The target is a bacterial endonuclease.

Target sequence: MTWHLYILRCCDGSLYTGIARDLQRRLHEHNHGARGARYTRSRRPVCLAYSERFESHGEALRREHQVKRMRREQKLALIRNPGLG

Starting nanobody sequence: QVQLVESGGGLVQAGGSLRLSCAASGRDFEYYFMAWFRQAPGKEREFVAAVASDGITEYADSVKGRFTISRDNAKNTVFLQMNSLKPEDTAVYYCAASLRGFRFSEDDPEDYWGQGTQVTVSS

Folding the sequences together gives this model.
């Protein structure tokens, strides 16, 4: 089962971390309607800044916990790593 | 679920300009990171430029100041404006799409690649 860890960049420049199975549906929910998170609804539009794929829910949850504890500059280092791979 | 078709390649003299286009099929284009890579004969495919869903860009050092990437989300299109072209820019240019950020993999089934367009810069 595929799970995604993702980071959103909100309109105020803040970063939001979450997990989802269907990443594209979840991104749509964050930007439209009432099913998004309270944090992101007040900060629309939000854009995908980064994602990682995992084979299990547990792996994604552990990664979400790690990322939520990161300082902003550490999150930006994940986001800004252009290249092949 | 994403198909990418490049166009705009061709033969140009050194110092000239070309504009590449990449047409993307699919409904969620706005969520994708889009990039251009290039591959010269006998070389590895290398990163050229990328643009995030919100317009933030990254460039390879070798093209900074000469190339500009842009996107038009309404038309599902990505562009690469290439100015001051040099013979070493000669390559097949590939469009790529990913949801993982500024990293693009030829082996990841959820990263998508076009067929490429040839750019040839004569001295």
């Amino acid at each position: 089962m595929t799970w995604h860890l993702y980071i959103l960049r909100c309109c105020d420049g803040s970063l939001y971390t979450g997990i989802a199975r269907d990443l594209q549906r979840r991104l749509h929910e964050h930007n439209h309607g009432a099913r998004g998170a309270r944090y992101t609804r007040s900060r629309r539009p939000v854009c995908l800044a980064y994602s990682e794929r995992f084979e299990s829910h547990g792996e994604a949850l552990r990664r979400e916990h790690q990322v939520k504890r990161m300082r902003r500059e550490q999150k930006l280092a994940l986001i800004r790593n252009p290249g092949l791979g | 679920q994403v198909q990418l078709v490049e166009s705009g390649g061709g033969l140009v003299q050194a110092g000239g300009s070309l504009r590449l286009s990449c047409a993307a099929s699919g409904r969620d284009f706005e969520y994708y990171f889009m990039a251009w890579f290039r591959q010269a004969p006998g070389k590895e495919r290398e990163f050229v430029a990328a643009v995030a869903s919100d317009g933030i860009t990254e460039y390879a050092d070798s093209v900074k100041g000469r190339f500009t990437i842009s996107r038009d989300n309404a038309k599902n299109t990505v562009f690469l404006q290439m100015n001051s072209l040099k013979p070493e820019d000669t390559a097949v240019y590939y469009c790529a799409a990913s949801l993982r950020g500024f990293r693009f993999s030829e082996d990841d089934p959820e990263d998508y690649w076009g067929q490429g367009t040839q750019v040839t810069v004569s001295s």

All structures and mutation effects described here are computational predictions, not measurements.

## Design 1: R103H

R103H, in the nanobody's CDR3, is expected to reduce affinity sharply. The arginine lies against target N81 and G83 and hydrogen-bonds to the backbone of target L84. With histidine, no reliable binding mode emerges, perhaps because the shorter side chain cannot make the same contacts. The starting nanobody remains the parent sequence.

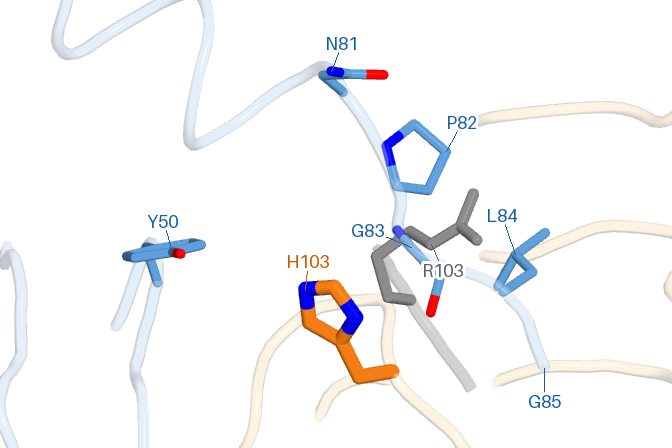
R103H near target N81, G83 and L84, with the old side chain in gray, the new one in orange and target residues in blue. Here and below, any dashes link polar atoms that lie close in one sampled model; the description keeps to bonds found in a majority of the models.

## Design 2: L99F

With L99F in CDR3, the modelled interface deteriorates badly. Leucine nestles among target L23, Q24 and L48 while its backbone hydrogen-bonds to target S51. Phenylalanine keeps only the Q24 contact, suggesting that its broad ring fits this site poorly.

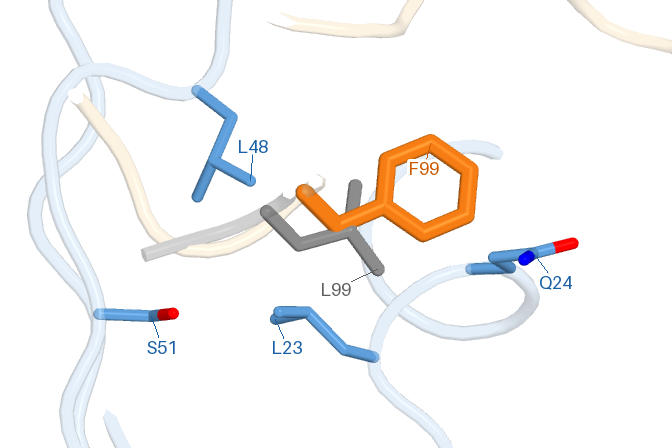
L99F among target L23, Q24, L48 and S51.

## Design 3: Y31S

The CDR1 mutation Y31S is expected to reduce affinity greatly. Tyrosine rests on L27 in a target helix, a hydrophobic contact that serine is probably too small and polar to replace. The mutant's placement on the target becomes uncertain.

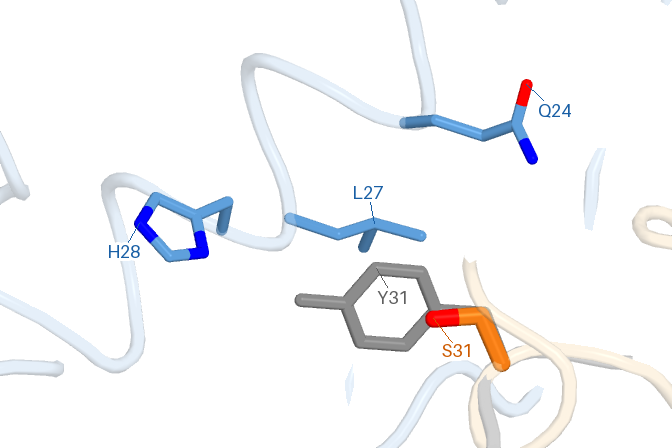
Y31S overlaid on the parent's pose, beside target Q24, L27 and H28.

## Design 4: F33W

The modelled interface deteriorates severely with F33W in CDR1. Phenylalanine sits against the target strand residues L48 and A49. Tryptophan yields no dependable pose, so any explanation is tentative, but its double ring may need more room than this site offers.

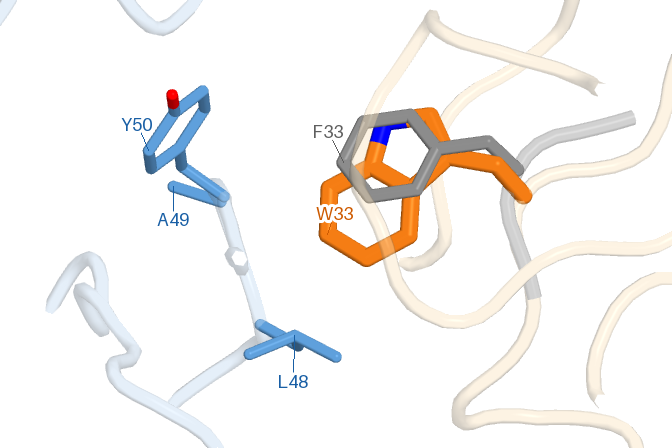
F33W beside target L48, A49 and Y50.

## Design 5: R103S

R103S is expected to reduce affinity substantially, and the complex can no longer be modelled with confidence. Like histidine, serine lacks the long, charged side chain that the nanobody presumably needs to engage target N81, G83 and L84.

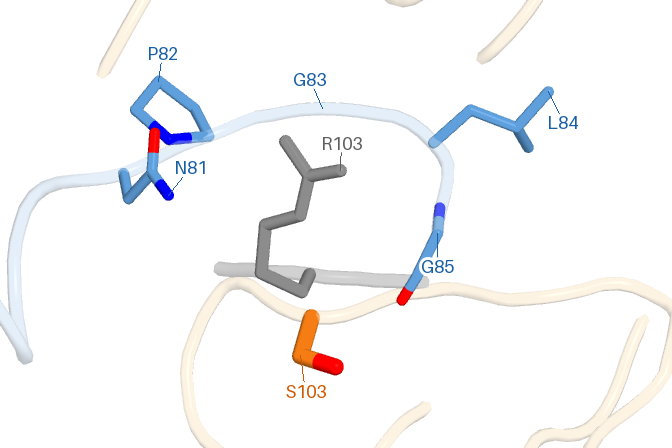
R103S superimposed on the parent's pose, along target residues N81 to G85.

## Design 6: F102I

F102I, in CDR3, makes the modelled interface much worse. Phenylalanine leans on target P82 and shares a backbone hydrogen bond with target G83, whereas isoleucine leaves the binding mode unsettled. Aromatic rings stack well against proline, and a branched side chain may be a poor substitute.

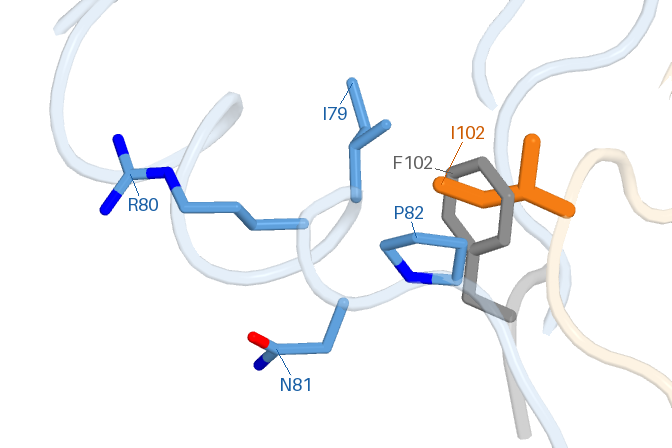
F102I next to target I79, R80, N81 and P82.

## Design 7: E106P

The CDR3 mutation E106P is expected to enhance affinity. Both glutamate and proline only graze target L84, so direct contacts do not explain the gain. Proline restricts the backbone and may hold the loop in a useful shape. E106P joins the parent sequence.

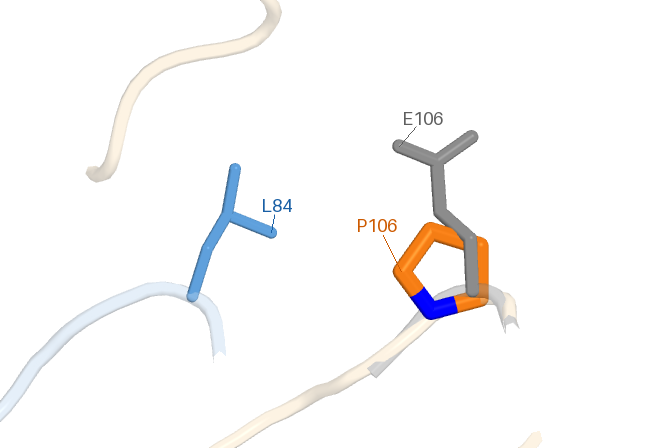
E106P near target L84.

## Design 8: D28N

With D28N in CDR1, the modelled interface improves. Both side chains hydrogen-bond to target Q24, but now nanobody Y31 also contacts Q24 and nanobody Y32 hydrogen-bonds to it. The neutral amide may help CDR1 settle around this glutamine. The gain comes even though nanobody R100 now lies near the similarly charged target R53. D28N is carried forward alongside E106P.

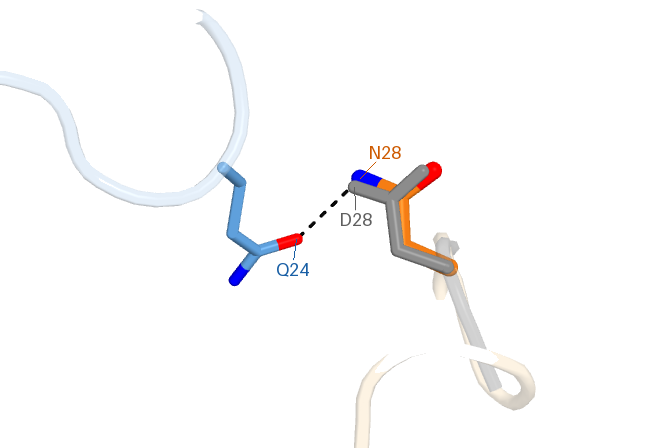
D28N beside target Q24.

## Design 9: F33Y

F33Y is expected to reduce affinity strongly. Tyrosine retains the packing against target L48 and A49 and adds hydrogen bonds to their backbone and to target R9, so the contacts give no obvious reason for the loss. Taken with F33W, this suggests little tolerance for anything larger or more polar than phenylalanine.

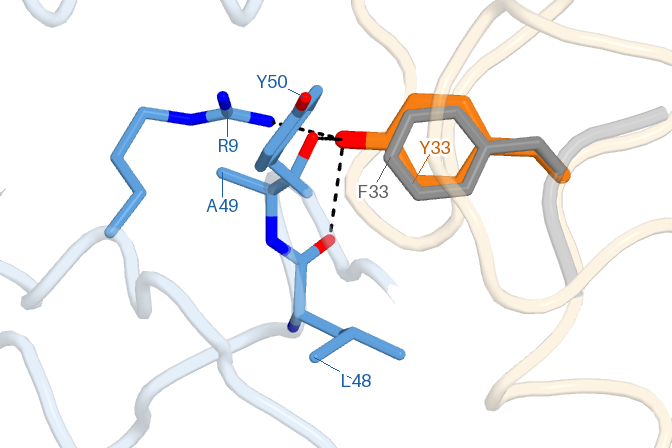
F33Y with target R9, L48, A49 and Y50.

## Design 10: P109I

The modelled interface deteriorates with P109I in CDR3. Either residue makes only glancing contact with target R53, leaving the cause unclear. The bulky, branched isoleucine might disturb the local shape of the loop.

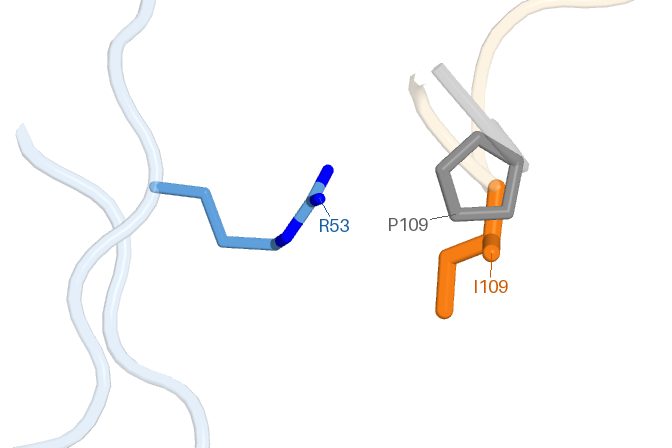
P109I near target R53.

## Design 11: N28Y

N28Y is expected to reduce affinity markedly. Tyrosine lies against target Q24 and H28 but gives up asparagine's hydrogen bond to Q24, and nanobody Y31 loses its Q24 contact too. A new hydrogen bond from nanobody E110 to target H4 does not appear to compensate. A compact polar residue seems to suit position 28 better.

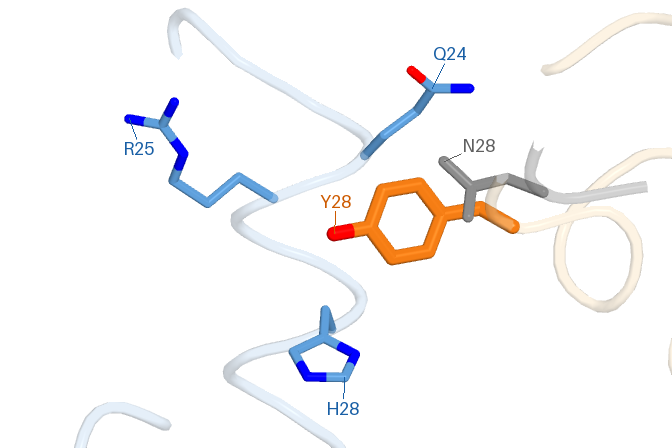
N28Y alongside target Q24, R25 and H28.

## Design 12: P109A

P109A leaves predicted affinity essentially unchanged. Proline's marginal contact with target R53 disappears, and alanine makes no consistent contact of its own. Proline itself therefore seems dispensable, which points to isoleucine's size or shape as the earlier problem. The parent sequence keeps P109.

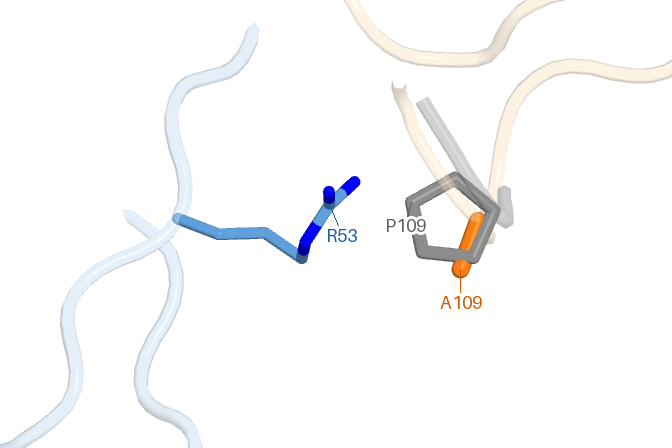
P109A near target R53.

## Design 13: I56R

With I56R in CDR2, the modelled interface deteriorates. Isoleucine rests against target R9. Arginine preserves that contact but brings two positive charges together, and their repulsion probably outweighs a new hydrogen bond from nanobody S53 to the backbone of target L48.

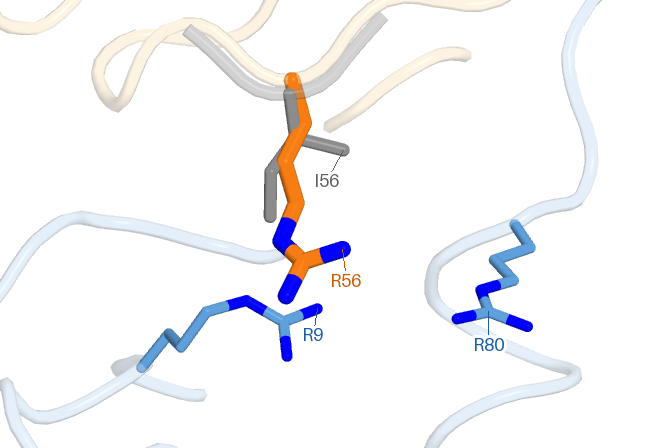
I56R with target R9 and R80.

## Design 14: G101Q

The CDR3 mutation G101Q is expected to reduce affinity drastically. Glycine just brushes the target strand at A49, Y50 and S51, while the glutamine variant cannot be placed reliably. There may be no space for a side chain, or the loop may need backbone angles that favor glycine.

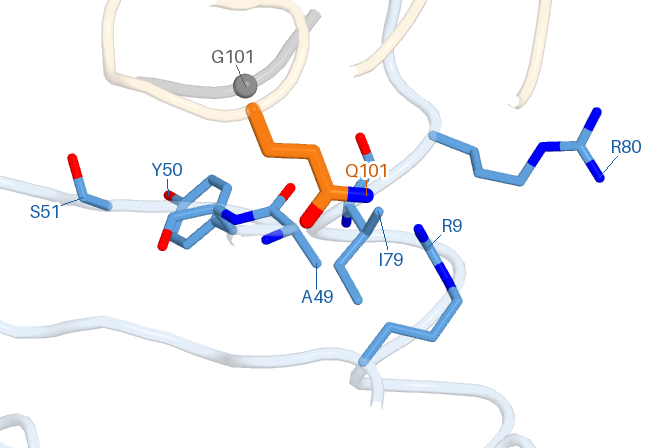
G101Q overlaid on the parent's pose, near target A49, Y50 and S51.

## Design 15: R100I

The modelled interface deteriorates steeply with R100I in CDR3. Although close to the positive target R53, the arginine pairs its backbone with that of target S51 and hydrogen-bonds to the backbone of target G85. Isoleucine gives no trustworthy pose, plausibly because a short nonpolar residue cannot bridge the target's strand and tail.

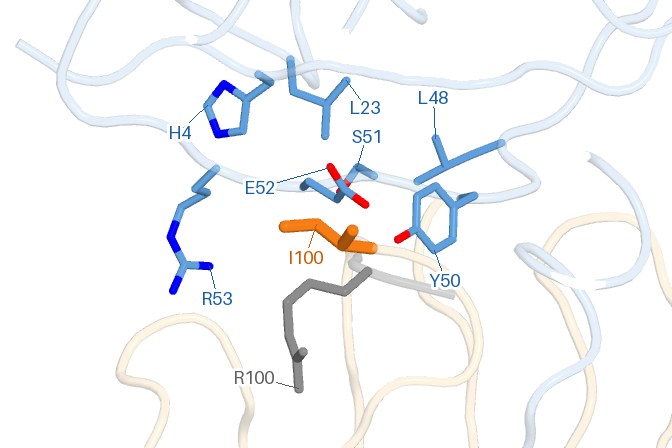
R100I superimposed on the parent's pose, near target Y50, S51, E52 and R53.

## Design 16: S53G

S53G, in CDR2, is expected to enhance affinity. Serine scarcely reaches target C47 and L48, and glycine has no persistent target contact, so the benefit is probably indirect. Extra room or flexibility may help neighboring nanobody residues settle. S53G is added to the parent sequence.

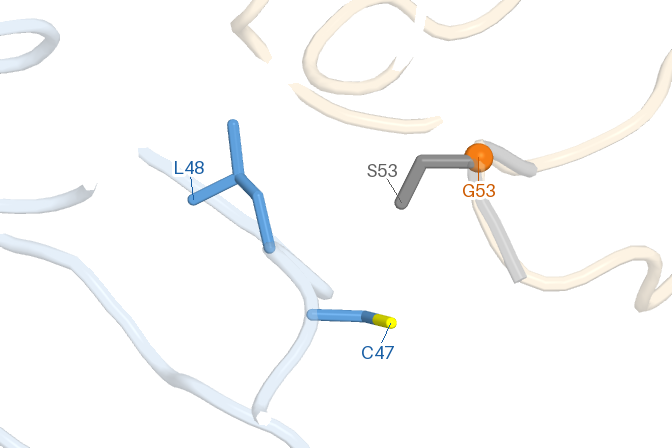
S53G beside target C47 and L48.

## Design 17: E58Y

The CDR2 mutation E58Y is expected to reduce affinity. In the parent sequence, glutamate contacts target R80 and P82 and forms a salt bridge with R80. Tyrosine keeps both contacts but replaces the salt bridge with a hydrogen bond, suggesting that the negative charge matters.

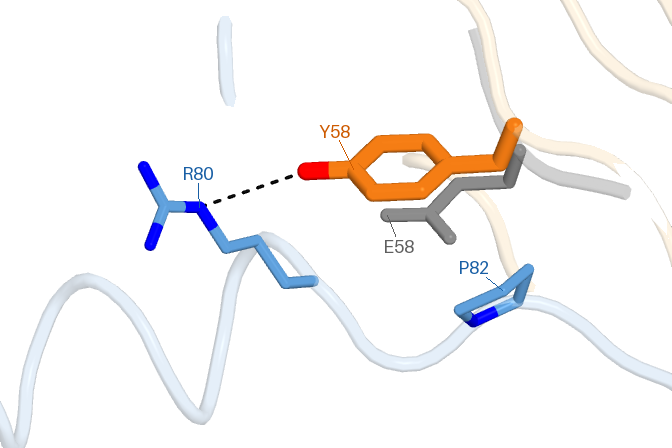
E58Y next to target R80 and P82.

## Design 18: L99W

With L99W, the modelled interface deteriorates greatly. Tryptophan keeps the contacts with target L23, Q24 and S51 but misses target L48. Hydrogen bonds also vanish between nanobody Y32 and target Q24, and between nanobody R100 and target S51, as though the large ring pushes its surroundings out of position.

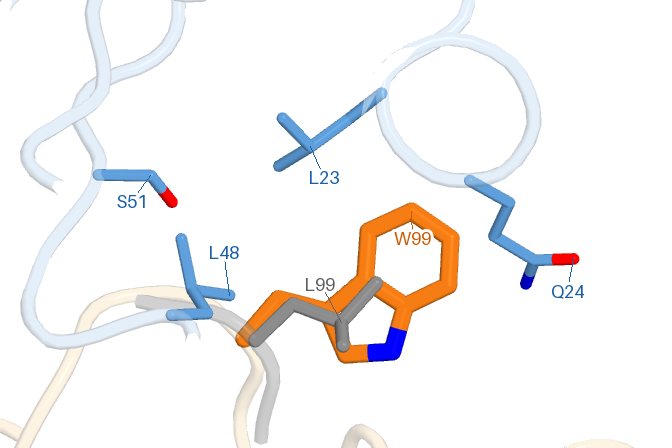
L99W among target L23, Q24, L48 and S51.

## Design 19: L99V

L99V is expected to reduce affinity sharply. Valine retains the contact with target L23 and the backbone hydrogen bond to target S51, but no longer reaches target Q24 or L48. Added packing between nanobody N28 and target Q24 does not rescue it. With smaller and larger replacements all faring badly, the site appears closely matched to leucine.

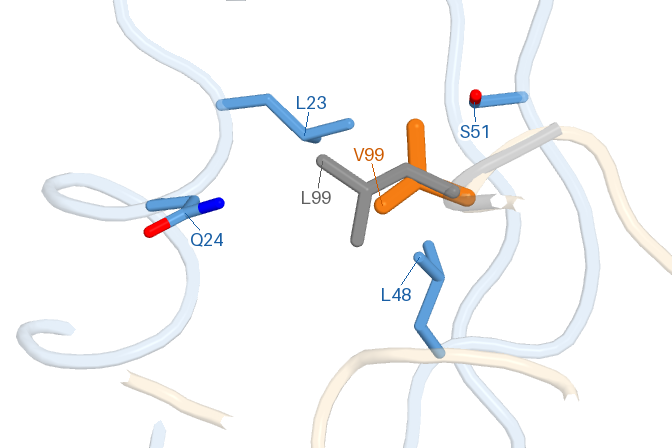
L99V among target L23, Q24, L48 and S51.

## The resulting nanobody

The best design is design 16, which carries D28N+S53G+E106P. Its interface is modelled with confidence, and together the mutations are expected to enhance affinity greatly over the starting nanobody.

Final sequence: QVQLVESGGGLVQAGGSLRLSCAASGRNFEYYFMAWFRQAPGKEREFVAAVAGDGITEYADSVKGRFTISRDNAKNTVFLQMNSLKPEDTAVYYCAASLRGFRFSPDDPEDYWGQGTQVTVSS

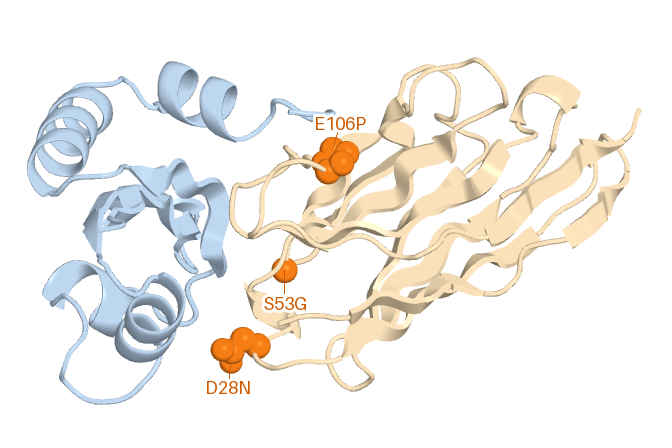
The final complex, with the target in pale blue, the nanobody in pale orange and the D28N+S53G+E106P changes as orange spheres.

## What this target wants from a binder

The predictions favor a closely fitted hydrophobic center: nanobody L99 against target L23, Q24 and L48, and nanobody F33 against target L48 and A49, with glycine at nanobody position 101. Around target Q24 and L27, they favor a small neutral amide at position 28 and the large aromatic Y31, supported by a hydrogen bond from Y32.

The target's tail, N81 to G85, is held in the model by nanobody R100, F102, R103 and F104, largely through hydrogen bonds to its backbone, with framework F37, F47 and W113 packed alongside. Arginine is preferred at 100 and 103, and phenylalanine at 102. The nanobody's acidic D54, E58 and D108 pair with target R9, R80 and R53, respectively.

The predictions argue against resizing the central side chains, placing a positive charge at 56, losing the acid at 58, or adding bulk at 28 or 109. They favor keeping the main contacts intact and making modest changes beside them, such as asparagine at 28, glycine at 53 and proline at 106.